User: The target is Activator of Hsp90 ATPase homologue 1/2-like C-terminal domain-containing protein, from Dyella: MTESLVPECFTEAVHIAAPVAAVWGALASSEHMGAWMGDPSMDVRVETTWQVGTHFVVRGVHHVPFENSGVLLAFEPMKRLAYSHLSSLSGLPEEPSSYTTLDFVMEADGHGTLLSLSACGFPTESIYRHLRFYWAGTLEVFKRYVESNA

The starting design is an 87-residue minibinder: MNKEELIKQLEEAIKSGLFKEEEMREKAEKILEVVRNEDLNDEELSNKIIDIMSDMRDQDVALELRDFLLAGAPKSKGEKPILVIYI

Backbone model:
Amino acid sequence: MTESLVPECFTEAVHIAAPVAAVWGALASSEHMGAWMGDPSMDVRVETTWQVGTHFVVRGVHHVPFENSGVLLAFEPMKRLAYSHLSSLSGLPEEPSSYTTLDFVMEADGHGTLLSLSACGFPTESIYRHLRFYWAGTLEVFKRYVESNA
Amino acid sequence: MNKEELIKQLEEAIKSGLFKEEEMREKAEKILEVVRNEDLNDEELSNKIIDIMSDMRDQDVALELRDFLLAGAPKSKGEKPILVIYI
């Protein structure tokens, strides 16, 4: 059946007026992620050892408690951060087809940094729509976070 | 999803002039119209809200409306948010 309109992947990108080291420092930091991924009232906490192959978990409260869990897939300082993602709010079983992959790539771009997020593998159209909507806005939040702290 | 609370929040914001930009008001009013008048389940309503916002051109305005909607609705314990965050 080819009637599904869910693409396999989407990519969103932002140009950040800061050097790659500053962008990496804000992206690959549990404390910073907790600050820019959600409103302070959500108490977002990121649990990771930053070792590829180990658990990568984001917890918080958005009216109800949530836990978004996966595995760290890539950790290449100042180049790439990738992890898999399954939200407790999806209600999906913990099996490979339920996970989405998030893949951040950065590259120096003139006097700043081009940061791209590619997200792939969407179990449902609703997950695709929500992830694309959330990350399109949150990449801009992240850009502003880095630029205000640079 | 607490649709009655969402309606109240949108009505209060529109009445108070919180949505100063024309694009923001237009989208907020469209969302209100959908919540009031269309017989949508929670997933359908959430997807429709995302569709209404998806072509907003001013990033500041879009983030402001997004933040309003993310902070809004349920004032009932145990209810899922209007927009599910997949952080």
């Amino acid at each position: 059946m080819t009637e599904s309109l869910v693409p396999e992947c989407f990519t969103e990108a932002v140009h950040i007026a800061a050097p790659v080291a500053a962008v990496w420092g804000a992206l690959a930091s549990s404390e910073h992620m907790g600050a820019w991924m959600g409103d302070p009232s959500m108490d977002v906490r990121v649990e990771t050892t930053w070792q590829v192959g180990t658990h990568f978990v984001v917890r918080g409260v958005h009216h109800v408690p949530f836990e978004n869990s996966g595995v760290l897939l890539a950790f290449e300082p100042m180049k790439r951060l990738a992890y898999s993602h399954l939200s407790s709010l999806s209600g999906l079983p913990e099996e490979p087809s339920s996970y989405t992959t998030l893949d951040f790539v950065m590259e120096a771009d003139g006097h700043g940094t081009l940061l791209s997020l590619s997200a792939c593998g969407f179990p449902t159209e609703s997950i695709y729509r929500h992830l694309r909507f959330y990350w399109a806005g949150t990449l801009e939040v992240f850009k502003r976070y880095v630029e205000s702290n640079a | 999803m607490n649709k009655e609370e969402l309606i109240k929040q949108l009505e209060e914001a529109i009445k108070s002039g919180l949505f100063k930009e024309e694009e923001m008001r237009e989208k907020a009013e469209k969302i209100l119209e959908v919540v009031r008048n269309e017989d949508l389940n929670d997933e359908e309503l959430s997807n429709k809200i995302i569709d209404i916002m998806s072509d907003m051109r001013d990033q500041d305005v879009a983030l402001e409306l997004r933040d309003f909607l993310l902070a809004g609705a349920p004032k009932s314990k145990g209810e899922k948010p209007i927009l599910v965050i997949y952080i």

Where do they meet?

Model: The binder's third helix lies against target S126, R129, H130 and F133, and its fourth runs along target F133 to R144 and reaches H62 and H63. Its C-terminal tail extends among target M37, M42, H85, L89 and Y134. All structures and binding changes here come from computation, not experiment.

User: Binder I85 touches target M42, H62 and Y134, while binder Y86 rests against H85, S87, I127, H130 and L131. What would you expect I85V+Y86F to do to binding?

Model: Probably weaken it. V85 loses target Y134, and F86 stops packing against H85 but keeps its backbone hydrogen bond. Both side chains shrink, which may loosen the tail.

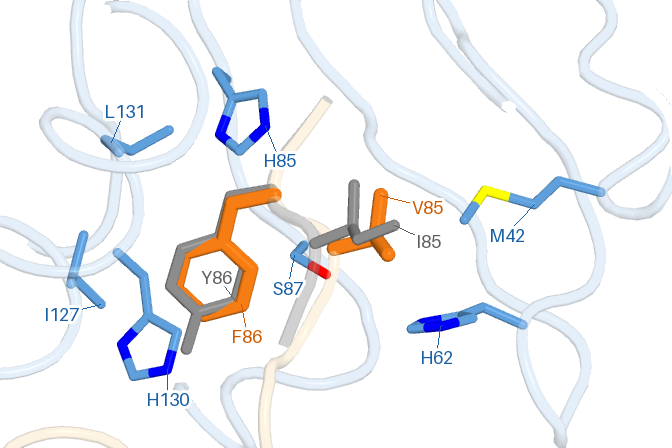
I85V+Y86F, with old side chains gray, new ones orange, and target residues including M42, H62 and H85 blue. Throughout, dashed lines are the polar contacts of just the one model drawn; only those that persist from model to model count as bonds in the text.

User: Binder P74 touches target H63, and binder L83 touches F133. Is P74S+L83F a gain-of-binding design?

Model: No, it is predicted to lose binding. F83 keeps F133 and adds a backbone hydrogen bond to target H62, but S74 has no stable partner. The tail also loses target M42 and H85, suggesting that it shifts.

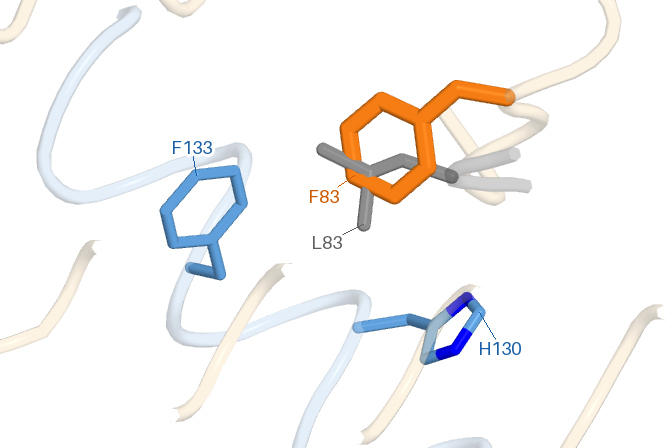
L83F beside target H130 and F133.

User: Binder D51 forms a salt bridge with target R129, L63 touches G137, E140 and V141, A73 grazes H63, and I87 contacts M37, V58, F66 and Y134. Is D51E+L63I+A73E+I87L better, worse or the same as the current lead?

Model: Worse, by prediction. L87 adds target V44, but E51 loses the salt bridge and I63 retains only E140. Those helix losses may outweigh the addition.

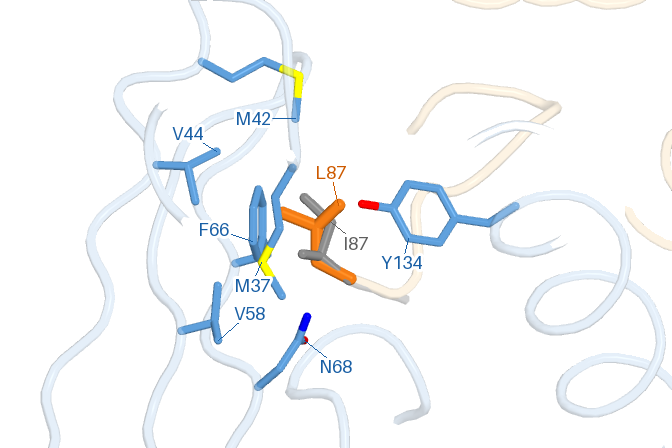
I87L among target M37, V44, V58, F66 and Y134.

User: Binder I50 sits against target R129, H130 and F133, and I85 against M42, H62 and Y134. What should I50M+I85H do?

Model: Probably weaken binding. M50 keeps the same partners, whereas binder H85 loses target Y134, as valine did. Isoleucine may fit that hydrophobic spot better.

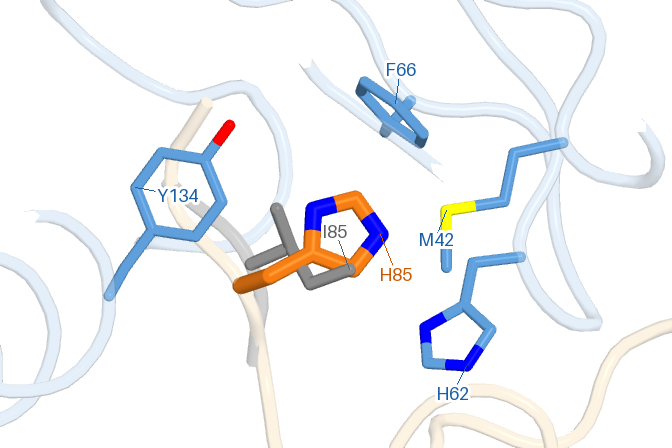
I85H near target M42, H62 and Y134.

User: Binder L70, in the fourth helix, makes a backbone hydrogen bond to target H62. Does L70Y gain binding?

Model: Yes, it is predicted to, and it becomes the current lead. Y70 packs against target H62, F133 and Y134 and adds a backbone hydrogen bond to H63. Its larger ring plausibly reaches aromatic surface that leucine misses.

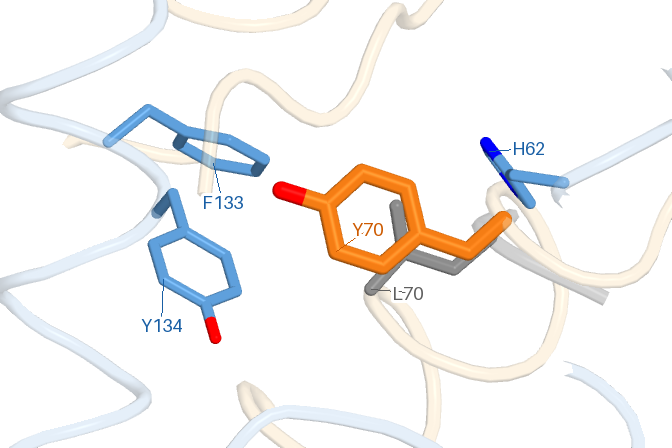
L70Y with target H62, F133 and Y134.

User: Binder E43 touches target S126. Binder R66 lies against F133 and G137 and hydrogen-bonds to T138 and the Y134 backbone. How does E43H+R66K compare with the current lead?

Model: It is predicted to be far worse, with no reliable placement on the target. Lysine may be unable to reproduce arginine's branched hydrogen bonding, though E43H could also contribute.

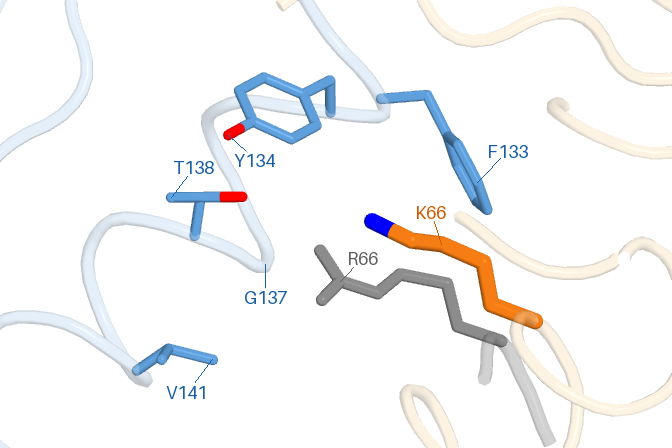
R66K near target F133, Y134, G137 and T138.

User: Binder P81, in the tail, contacts target H62 and H63. What do you expect from P81I?

Model: Probably much weaker binding. I81 touches target H63 and V64 instead. That small exchange hardly explains the drop, so proline's rigidity may help shape the tail.

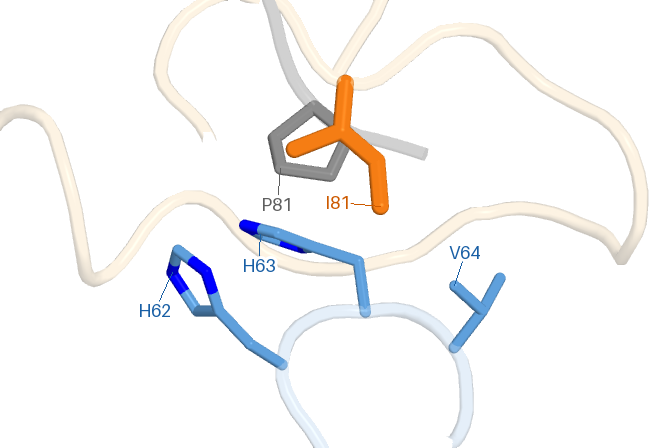
P81I beside target H62, H63 and V64.

User: Binder D60 pairs with target R144, R66 bonds to Y134 and T138, V84 touches L89, and I85 touches M42, H62 and Y134. Is D60N+R66I+V84A+I85A a gain?

Model: No, the predicted loss is large, and the bound arrangement is uncertain. Removing charges, hydrogen bonds and hydrophobic bulk together leaves no single mutation to blame.

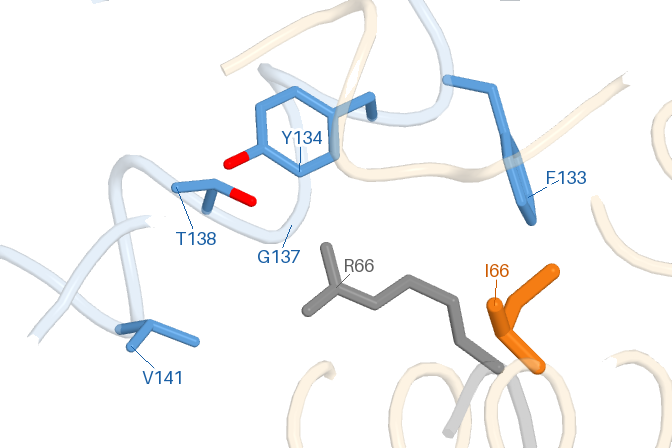
R66I, laid onto the earlier design's pose, near target F133, Y134 and T138.

User: Binder L83 only brushes target H62, H130 and F133 in the current lead. Is L83I better, worse or the same?

Model: Worse, as modelled. I83 still grazes H62 and F133, and such faint contacts explain little. Branching nearer the backbone might constrain the tail.

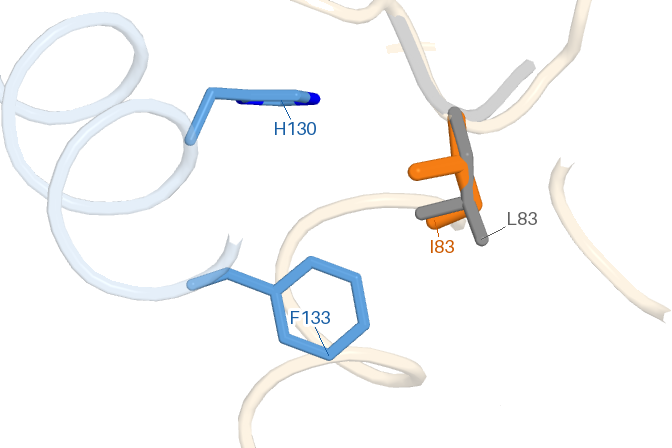
L83I near target H130 and F133.

User: In the binder's third helix, N47 touches and hydrogen-bonds to target R129, while S54 has no lasting contact. What would N47F+S54E do?

Model: Probably strengthen binding, so both mutations join L70Y in the current lead. F47 lies across target E125, S126 and R129, and E54 forms a salt bridge with R132. Broader packing, charge pairing or both could be responsible.

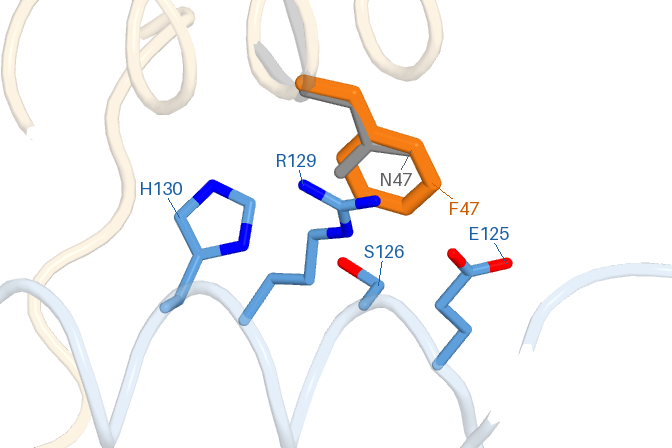
N47F against target E125, S126 and R129.

User: Binder R66 bonds to target Y134 and T138, and I87 nestles among M37, V58, F66 and Y134. Does R66H+I87Y gain binding?

Model: No, it is predicted to lose heavily, with no dependable pose. Histidine probably lacks arginine's reach, although tyrosine might also crowd the tail's pocket.

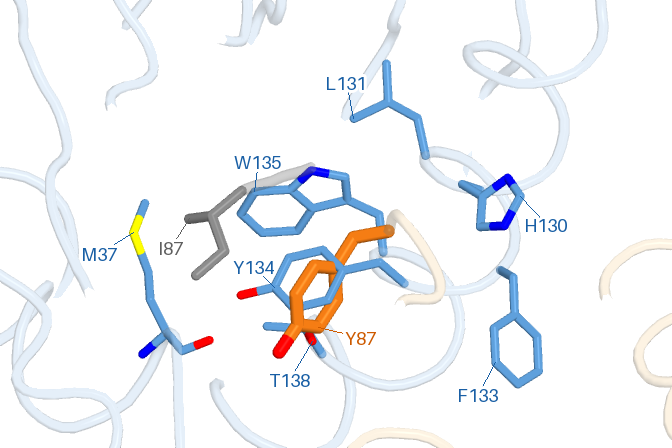
I87Y, laid onto the earlier design's pose, near target M37, Y134 and W135.

User: Binder F47 covers target E125, S126 and R129, and Y86 contacts S87, L89, S90, I127, H130 and L131. Where does F47W+Y86T stand against the current lead?

Model: Far worse, by prediction. W47 keeps the same partners, but T86 makes only a backbone hydrogen bond to target H85. Losing the well-enclosed tyrosine ring is the likelier cause.

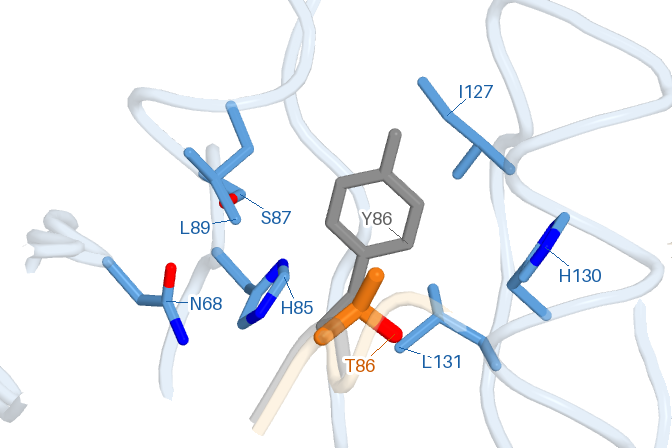
Y86T among target H85, L89, I127, H130 and L131.

User: Binder I87 touches target M37, V58, F66 and Y134. What should I87R do to binding?

Model: Probably nothing much, and the current lead stays. R87 loses V58 but keeps the others, adding hydrogen bonds to Y134 and the M37 backbone. Its long aliphatic stem may stand in for isoleucine.

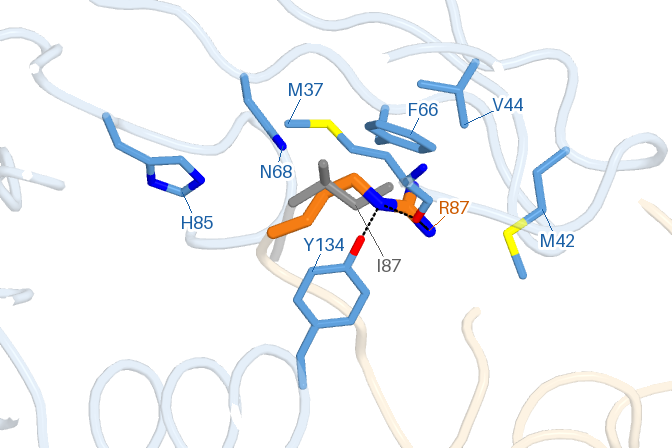
I87R with target M37, F66 and Y134.

User: Binder M53 rests on target F133. Should M53V count as a gain?

Model: No, predicted binding is about neutral, so it is not adopted here. V53 still reaches F133, suggesting that a smaller hydrophobic side chain suffices.

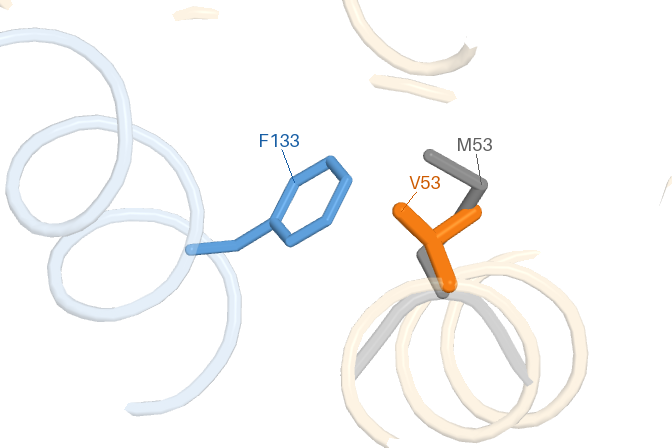
M53V beside target F133.

User: Binder F47 lies on target E125, S126 and R129. Is F47S better, worse or the same?

Model: About the same, as computed, and F47 stays. S47 hydrogen-bonds to target R129, binder E54 gains a salt bridge to R129, and binder E43 bonds to S126. Polar contacts apparently can replace the ring's packing.

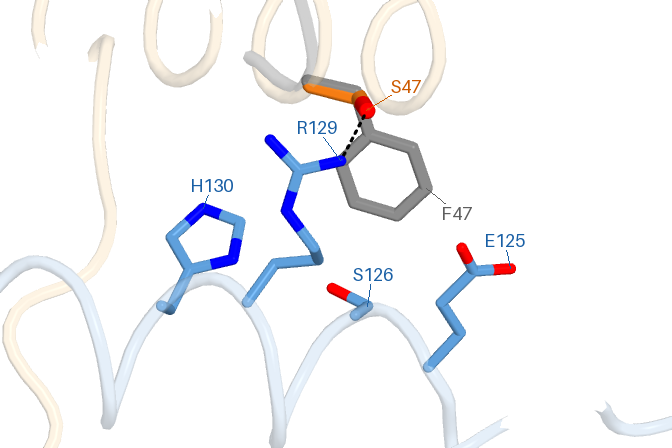
F47S near target E125, S126 and R129.

User: Binder K30, in the second helix, has no stable target contact, while M53 touches target F133, P74 touches H63, and V84 touches L89. What would K30E+M53V+P74Q+V84E do?

Model: Probably strengthen binding, and all four enter the current lead. Q74 hydrogen-bonds to target S41 and touches H62, E84 contacts H63 and L89, and binder G78 gains a backbone bond with H63. Binder Y70 loses H63 and Y134, however. Since E30 has no steady partner and M53V alone looks neutral, Q74 and E84 are plausible contributors, though neither is isolated.

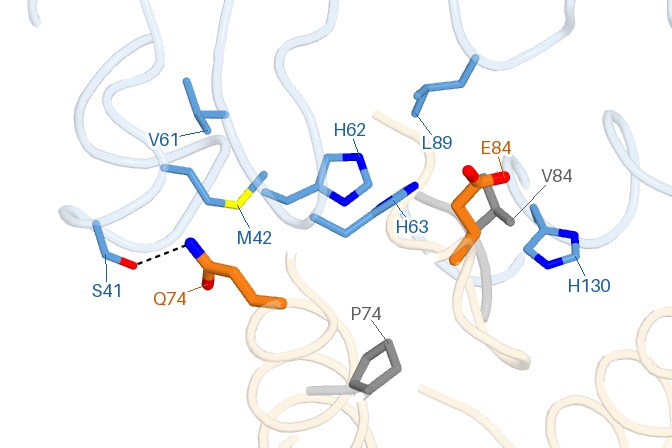
P74Q+V84E, with the old binder laid onto the new pose, near target S41, H62, H63 and L89.

User: Binder Q74 engages target S41 and H62, and I87 now touches M37, M42 and Y134. Is Q74S+I87N a gain?

Model: No, predicted binding is roughly unchanged, so the current lead stays. S74 only skims the target, while N87 touches F66 and Y134 and hydrogen-bonds to N68. Binder Y70 regains Y134, which may help offset the losses.

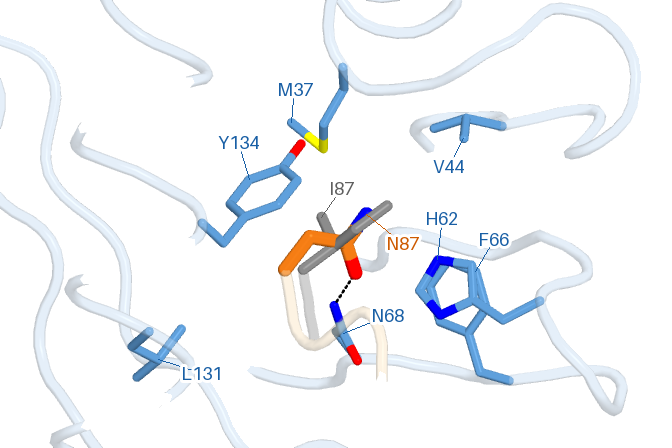
I87N among target F66, N68 and Y134.

User: Which design is best overall?

Model: The one carrying K30E+N47F+M53V+S54E+L70Y+P74Q+V84E, which has a confidently modelled interface and is predicted to be far better than the start: MNKEELIKQLEEAIKSGLFKEEEMREKAEEILEVVRNEDLNDEELSFKIIDIVEDMRDQDVALELRDFLYAGAQKSKGEKPILEIYI

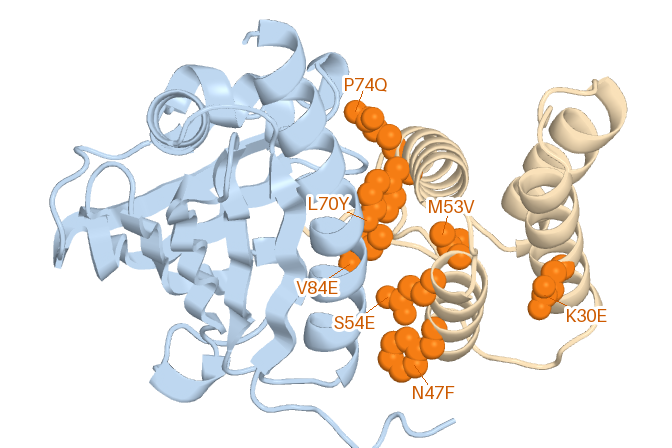
The final complex, with the target pale blue, the binder pale orange, and side chains that differ from the start as orange spheres.

User: What does this target want from a binder?

Model: The predictions favor surrounding target F133 with hydrophobic side chains at binder positions 50, 53 and 83, plus tyrosine at 70, the one gain traced to a single mutation. They favor arginine at 66 for bonding to target Y134 and T138: every design replacing it fares far worse, though each carries other mutations. The best design also keeps binder D51 and D60 opposite target R129 and R144, and binder L63 against target G137 and V141.

In the binder's tail, they favor proline at 81, isoleucine at 85 and tyrosine at 86, with Q74 and E84 possibly helping around target H62 and H63. Binder positions 47 and 87 are more permissive, accepting some polar residues that find hydrogen bonds. The predictions argue against isoleucine at 81 or 83 and, less directly, against replacing R66 or shrinking the side chains at 85 and 86.